User: The target is a BED-type domain-containing protein from Rhizophagus irregularis, possibly just one domain of it: MTSNFDSEKNKNRGGRPLSSIWKDITRRSHVGSGKYQATCKYCNFFWSRGDVSKLEEHLANHCSEAPASVVRRYLSKVLE

The starting binder is a nanobody: EVQLLESGGGLVQPGGSLRLSCAASGRPLSDYNAAWFRQAPGKERELVSEILDGGVTFYADSVKGRFTISRDNSKNTLYLQMNSLKPEDTAVYYCNAFRVRGGRLLDYWGQGTLVTVSS

The two are predicted to dock like this:
Amino acid sequence: MTSNFDSEKNKNRGGRPLSSIWKDITRRSHVGSGKYQATCKYCNFFWSRGDVSKLEEHLANHCSEAPASVVRRYLSKVLE
Amino acid sequence: EVQLLESGGGLVQPGGSLRLSCAASGRPLSDYNAAWFRQAPGKERELVSEILDGGVTFYADSVKGRFTISRDNSKNTLYLQMNSLKPEDTAVYYCNAFRVRGGRLLDYWGQGTLVTVSS
Repeated sequence: MTSNFDSEKNKNRGGRPLSSIWKDITRRSHVGSGKYQATCKYCNFFWSRGDVSKLEEHLANHCSEAPASVVRRYLSKVLE
Repeated sequence: EVQLLESGGGLVQPGGSLRLSCAASGRPLSDYNAAWFRQAPGKERELVSEILDGGVTFYADSVKGRFTISRDNSKNTLYLQMNSLKPEDTAVYYCNAFRVRGGRLLDYWGQGTLVTVSS
């Protein structure tokens, strides 16, 4: 079967948003228009209609429980 | 606080079926929304299905039409009926009870039950 599709910075050809946000945020039900119910894995904040930019902003600027490395990663994304 | 214990995992051939159970104790499961998550090796834990306290259900696209979530409040138990199983369904399956309080998720997890789909 396939070798690892995700070795090092793999590309998915099929559809392909490669958002790393879901390593730090639990994605729950899809609620339409690309938004999800979601929960921060660090502080348990809950969004009934989370979008990726709000989730990134939370990790960058508002989460008191996220590790410093996580905060720095999302600060650079938010400021770009 | 509610305690959750999954059972029903095992080895099954592709195309087969399993029924997972999650027995709740300590508090009524009807006080919570409930969900099944799964985690395959090397992947993030992902939502499989939810049943909300009003009975509304959700299924991930990858399982829709094959899996059915249900609960029996008289037995304080959540179920996942898994049909037409595929190797991609191989994972540890976790029971989750949750509610939102003060803008934050309060949730409880079982220890998981392994499902292996292999010929």

How does it sit on the target?

Advisor: The predictions find no dependable placement for it. All structures and binding effects here are computed, and none is measured. Residues are numbered sequentially along each chain, not by an antibody scheme.

User: Round 1 makes the binder replacements E50Q in CDR2 and R104M in CDR3. What happens?

Advisor: Without a settled pose, neither old residue has contacts to report. Predicted affinity falls. The variant, which trades charged side chains for neutral ones, is also unplaced, so contacts cannot explain the drop. The starting design remains the current lead.

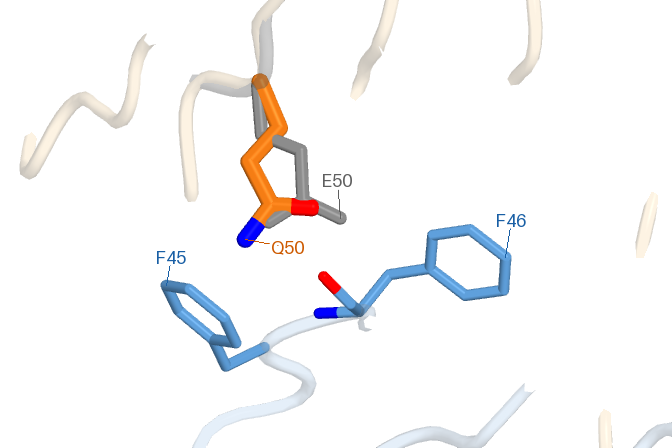
E50Q near target F45 and F46, with the old binder laid onto the new pose, the old side chain gray, the new one orange and target residues blue. These views use one predicted model apiece and draw its polar contacts as dashes; only those that persist from model to model count as bonds in the text.

User: What about G103Q and D107E, both in CDR3?

Advisor: Again, the old residues have no assignable partners. Predicted affinity rises, and both replacements enter the current lead. A pose now emerges: binder Q103 rests against target F45 and forms a backbone-to-backbone hydrogen bond with target F46, while binder E107 makes a salt bridge with target R28. Glutamine offers a packing surface that glycine lacks, and glutamate reaches farther than aspartate. Either could help, and this round does not separate them.

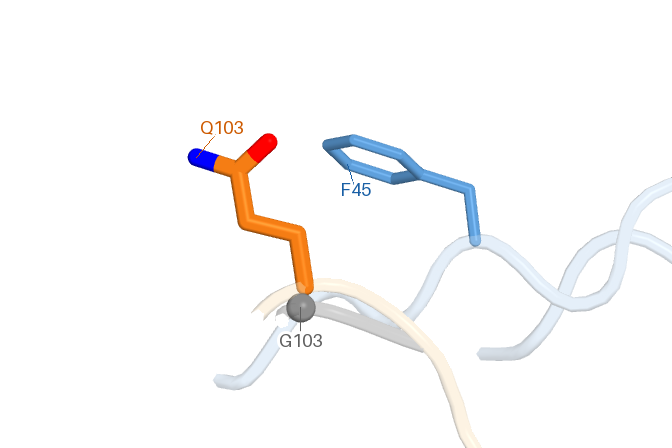
G103Q beside target F45.

User: Round 3 pairs F98H with R104Q. How does that fare?

Advisor: In the current lead, binder F98 lies against target R28, and binder R104 against target N44. The variant is expected to be a much weaker binder and is set aside. It has no reliable pose. Histidine, smaller and more polar than phenylalanine, may cover the target's arginine less well, though R104Q could contribute too.

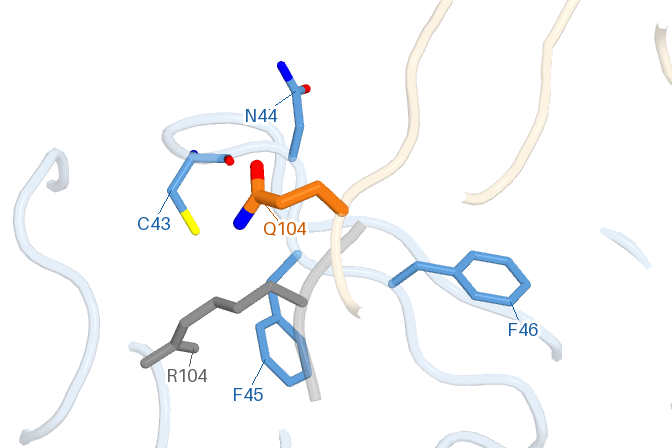
R104Q with target C43, N44, F45 and F46.

User: And Q103G on its own?

Advisor: This restores glycine where binder Q103 touches target F45 and bonds to the backbone of target F46. Predicted affinity falls, so Q103 stays. The pose becomes uncertain even with binder E107 present, which shows that the glutamine matters in its own right. Glycine can make the same backbone bond, so the likely cost is lost side-chain packing or a floppier loop.

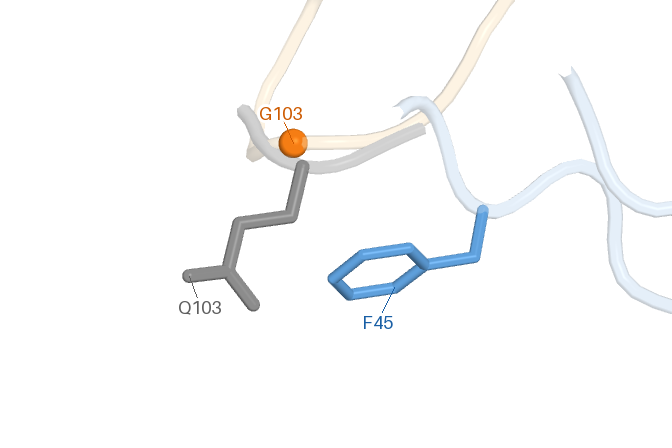
Q103G next to target F45.

User: What do F58V and F98L do in round 5?

Advisor: Binder F58, in CDR2, only grazes target S29 and H30, while binder F98 presses on target R28. Predicted affinity falls sharply, and the current lead stands. No clear placement remains. Leucine is hydrophobic but lacks the flat ring that can lie against an arginine, which may be the trouble, although the effect of F58V is mixed in.

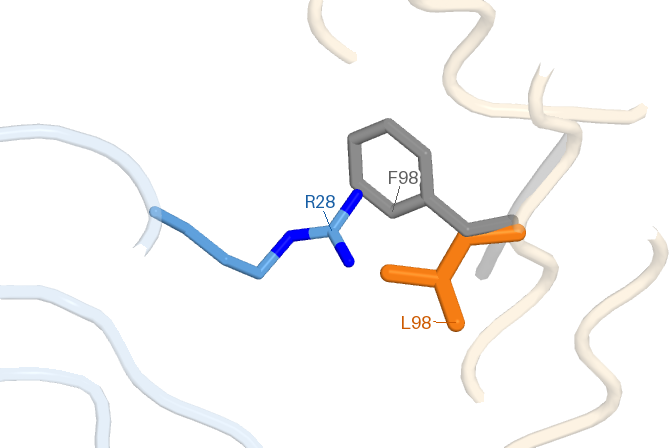
F98L beside target R28, with the variant laid onto the earlier design's pose.

User: Round 6 tries V100T and L105I in CDR3. What follows?

Advisor: Binder V100 touches target F46. Binder L105 nestles against target R28, T39 and F46, and its backbone bonds to that of target N44. A weaker binder is expected, and neither replacement is kept.

The pose survives. T100 still meets target F46, and I105 retains the backbone bond, but it now touches target T39, N44 and F46 and leaves R28. Elsewhere, binder E50 gains a salt bridge with target R28, and binder E44 loses contact with target W22. Isoleucine's branching near the backbone may fit less well, or threonine's hydroxyl may be a poor neighbour for an aromatic ring.

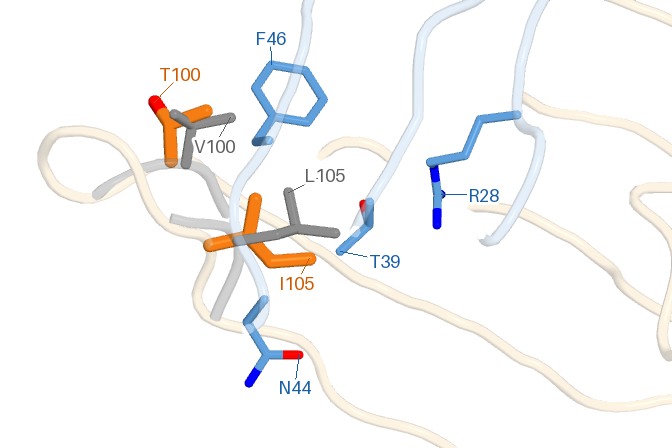
L105I and V100T among target R28, T39, N44 and F46.

User: Suppose Q103G comes together with R104S?

Advisor: Binder Q103 engages target F45 and F46, and binder R104 leans on target N44. Here predicted affinity falls steeply, and the pair is dropped. The variant cannot be placed with confidence. Since the loss exceeds that from Q103G alone, a short serine at binder position 104 probably removes further useful packing.

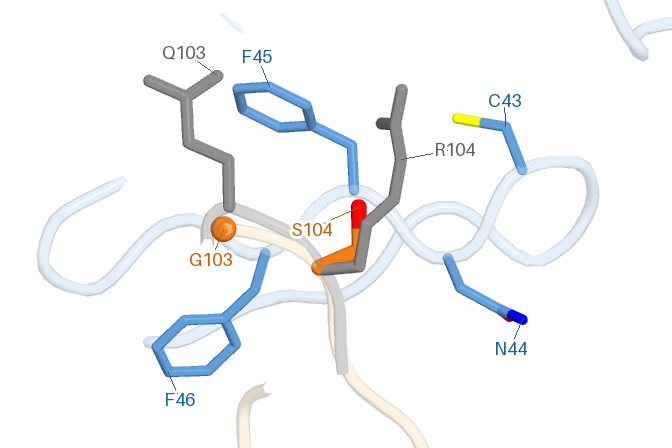
Q103G and R104S near target C43, N44, F45 and F46, with the variant laid onto the earlier design's pose.

User: Round 8 is L105D alone. What is the prediction?

Advisor: Binder L105 sits among target R28, T39 and F46, with its backbone paired to target N44. This design is expected to be a far weaker binder, so leucine stays. No trustworthy pose is left. Aspartate might seem a natural partner for the target's arginine, but the site probably needs hydrophobic bulk, and burying a charge means stripping away its water.

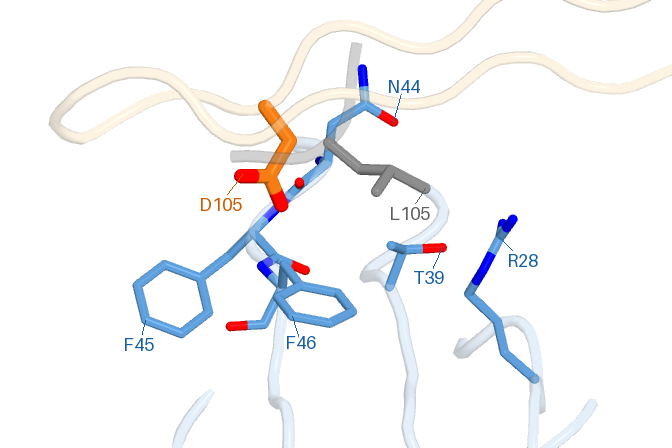
L105D with target R28, T39, N44, F45 and F46.

User: How about N96T with F98L?

Advisor: Both old CDR3 residues meet target R28, N96 through a hydrogen bond and F98 through packing. There is a large fall in predicted affinity, and the current lead is unchanged. The binder loses its defined position, plausibly because the arrangement around that arginine is disturbed. F98L has now appeared in two large losses, but never alone, so its share is uncertain.

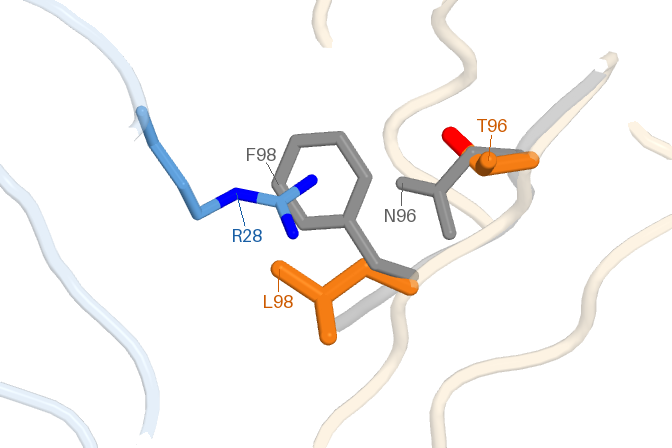
F98L and N96T around target R28, with the variant laid onto the earlier design's pose.

User: Round 10 brings E50N and V100F. What comes of them?

Advisor: Binder E50 hydrogen-bonds to target S29, and binder V100 contacts target F46. Predicted affinity falls a long way, and neither is carried forward. The pose is unresolved. Asparagine may be too short to reach the serine, or phenylalanine may crowd a space that suits valine.

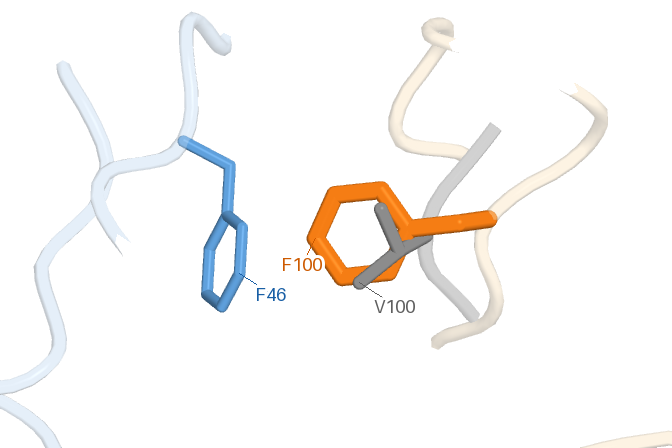
V100F beside target F46, with the variant laid onto the earlier design's pose.

User: And Q103S with R104L?

Advisor: These replace the binder residues lying along target N44, F45 and F46. A much weaker binder is expected, so the current lead holds. The variant has no convincing placement. Serine, like glycine, may be too small to cover target F45, and the effect of leucine cannot be read separately.

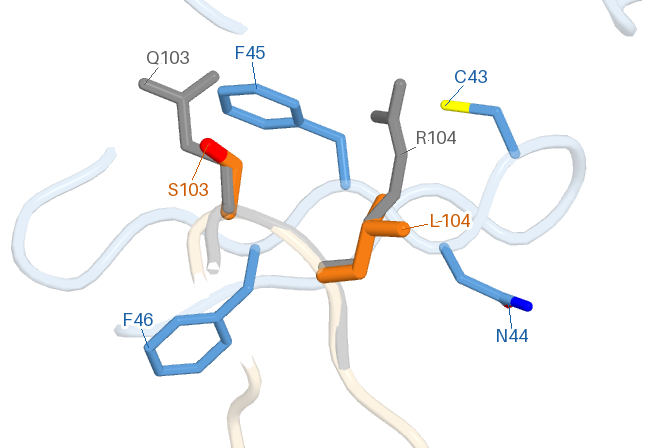
Q103S and R104L alongside target C43, N44, F45 and F46.

User: Round 12 makes the single replacement R104F. How does it do?

Advisor: Binder R104 rests on target N44. Predicted affinity rises, and F104 joins the current lead. The phenylalanine touches target C43 and F45 as well as N44, so its ring probably covers this partly hydrophobic patch better than a flexible, charged arginine does. Methionine and leucine at this position came only with other replacements, so it remains open whether a ring is essential.

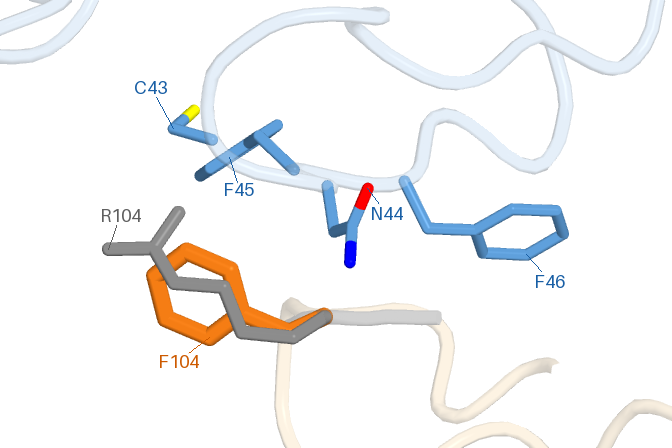
R104F with target C43, N44, F45 and F46.

User: What does G54N in CDR2 do?

Advisor: Binder G54 has no lasting contact with the target. Predicted affinity is about the same, and glycine is retained. The asparagine finds no steady partner either, presumably because this position lies away from the interface.

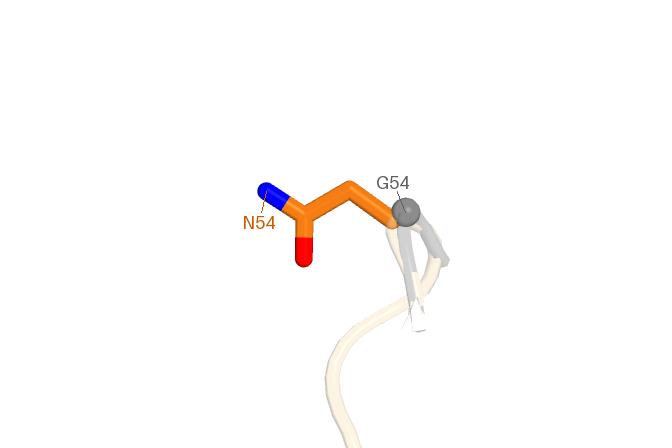
G54N, with no target residue close enough to draw.

User: And P28T in the binder's CDR1?

Advisor: Binder P28 does not consistently touch the target. The variant is expected to bind about as strongly as the current lead, which stays as it is. Threonine also stays clear of the target, suggesting that proline's rigidity here matters little to the interface.

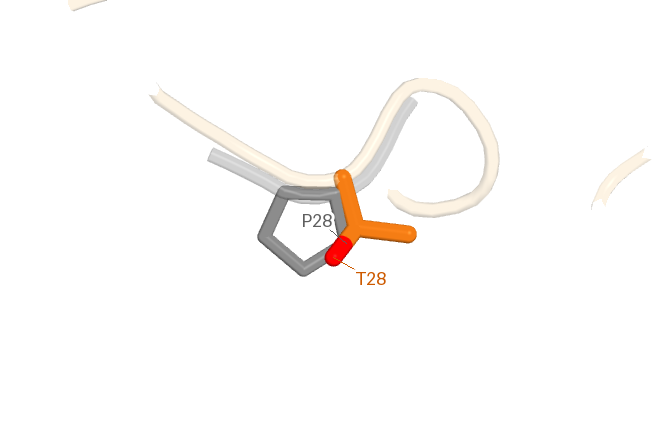
P28T, with no target residue near enough to show.

User: Round 15 combines Y32F and F58E. What is the result?

Advisor: Binder Y32, in CDR1, has no regular target partner, while binder F58 lies against target S29 in the current lead. The variant is expected to be a stronger binder and becomes the current lead, carrying both replacements.

Neither F32 nor E58 makes steady contact with the target, though binder L105 gains a further backbone hydrogen bond to target N44. A subtle shift in seating may be responsible, but the contacts at the replaced positions do not explain the gain, and neither replacement can be credited alone.

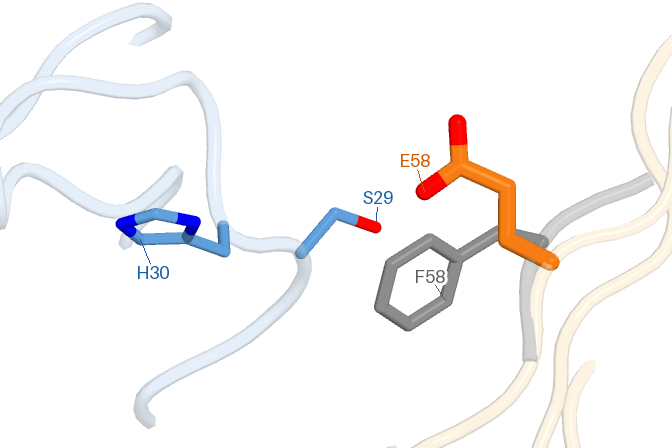
F58E near target S29 and H30.

User: What about E58T with L105T?

Advisor: Binder E58 has no steady partner. Binder L105 contacts target R28, T39 and F46 and hydrogen-bonds through its backbone to target N44. Predicted affinity falls heavily, and the pair is not kept.

T58 just brushes target S29. T105 still touches target T39 and F46 and bonds with N44, but it no longer reaches R28. Binder E50 gains a salt bridge to that arginine, as in round 6, again without rescuing the design. The likeliest cause is the loss of leucine's reach and hydrophobic bulk, which fits the isoleucine and aspartate variants too, though E58T may play a part.

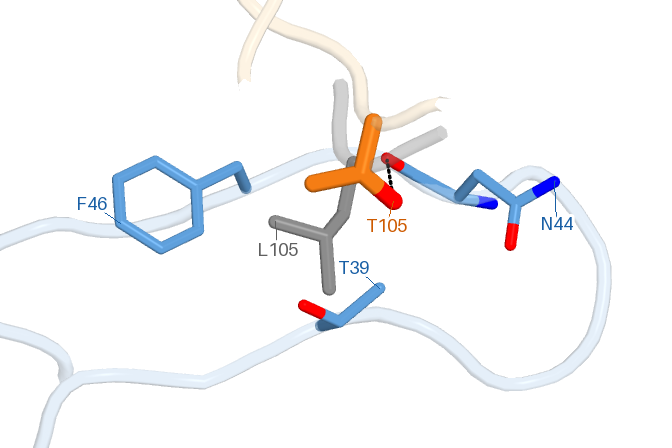
L105T with target T39, N44 and F46, with the old binder laid onto the new pose.

User: Which design is best overall, and what does this target want?

Advisor: The best is the round 15 design, carrying Y32F, F58E, G103Q, R104F and D107E: EVQLLESGGGLVQPGGSLRLSCAASGRPLSDFNAAWFRQAPGKERELVSEILDGGVTEYADSVKGRFTISRDNSKNTLYLQMNSLKPEDTAVYYCNAFRVRGQFLLEYWGQGTLVTVSS

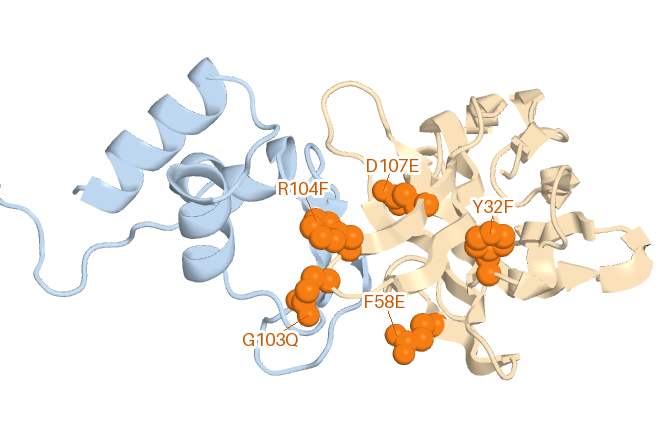
The whole final complex, with the target pale blue, the binder pale orange and side chains that differ from the start as orange spheres.

It is expected to be a far stronger binder than the start, and its modelled interface is moderately confident. The framework lends support: binder F37 meets target T26 and R28, and binder L47 meets target R28 and S29. Binder E44 touches target W22 and K23 and forms a salt bridge with target K41. In CDR2, E50 hydrogen-bonds to target S29.

CDR3 carries the core. Around target R28, the predictions favor a binder with a hydrogen-bonding N96, an aromatic F98 and an acidic E107, though none is tested alone. Along the target strand from N44 to F46, they favor backbone pairing backed by side-chain packing: a compact hydrophobic V100, a long Q103, an aromatic F104 and L105, which spans both patches.

They disfavor small residues at binder position 103 and a charge such as aspartate at 105. On the less direct evidence of paired replacements, they also disfavor losing phenylalanine at 98, bulk or polarity at 100, and isoleucine or threonine at 105.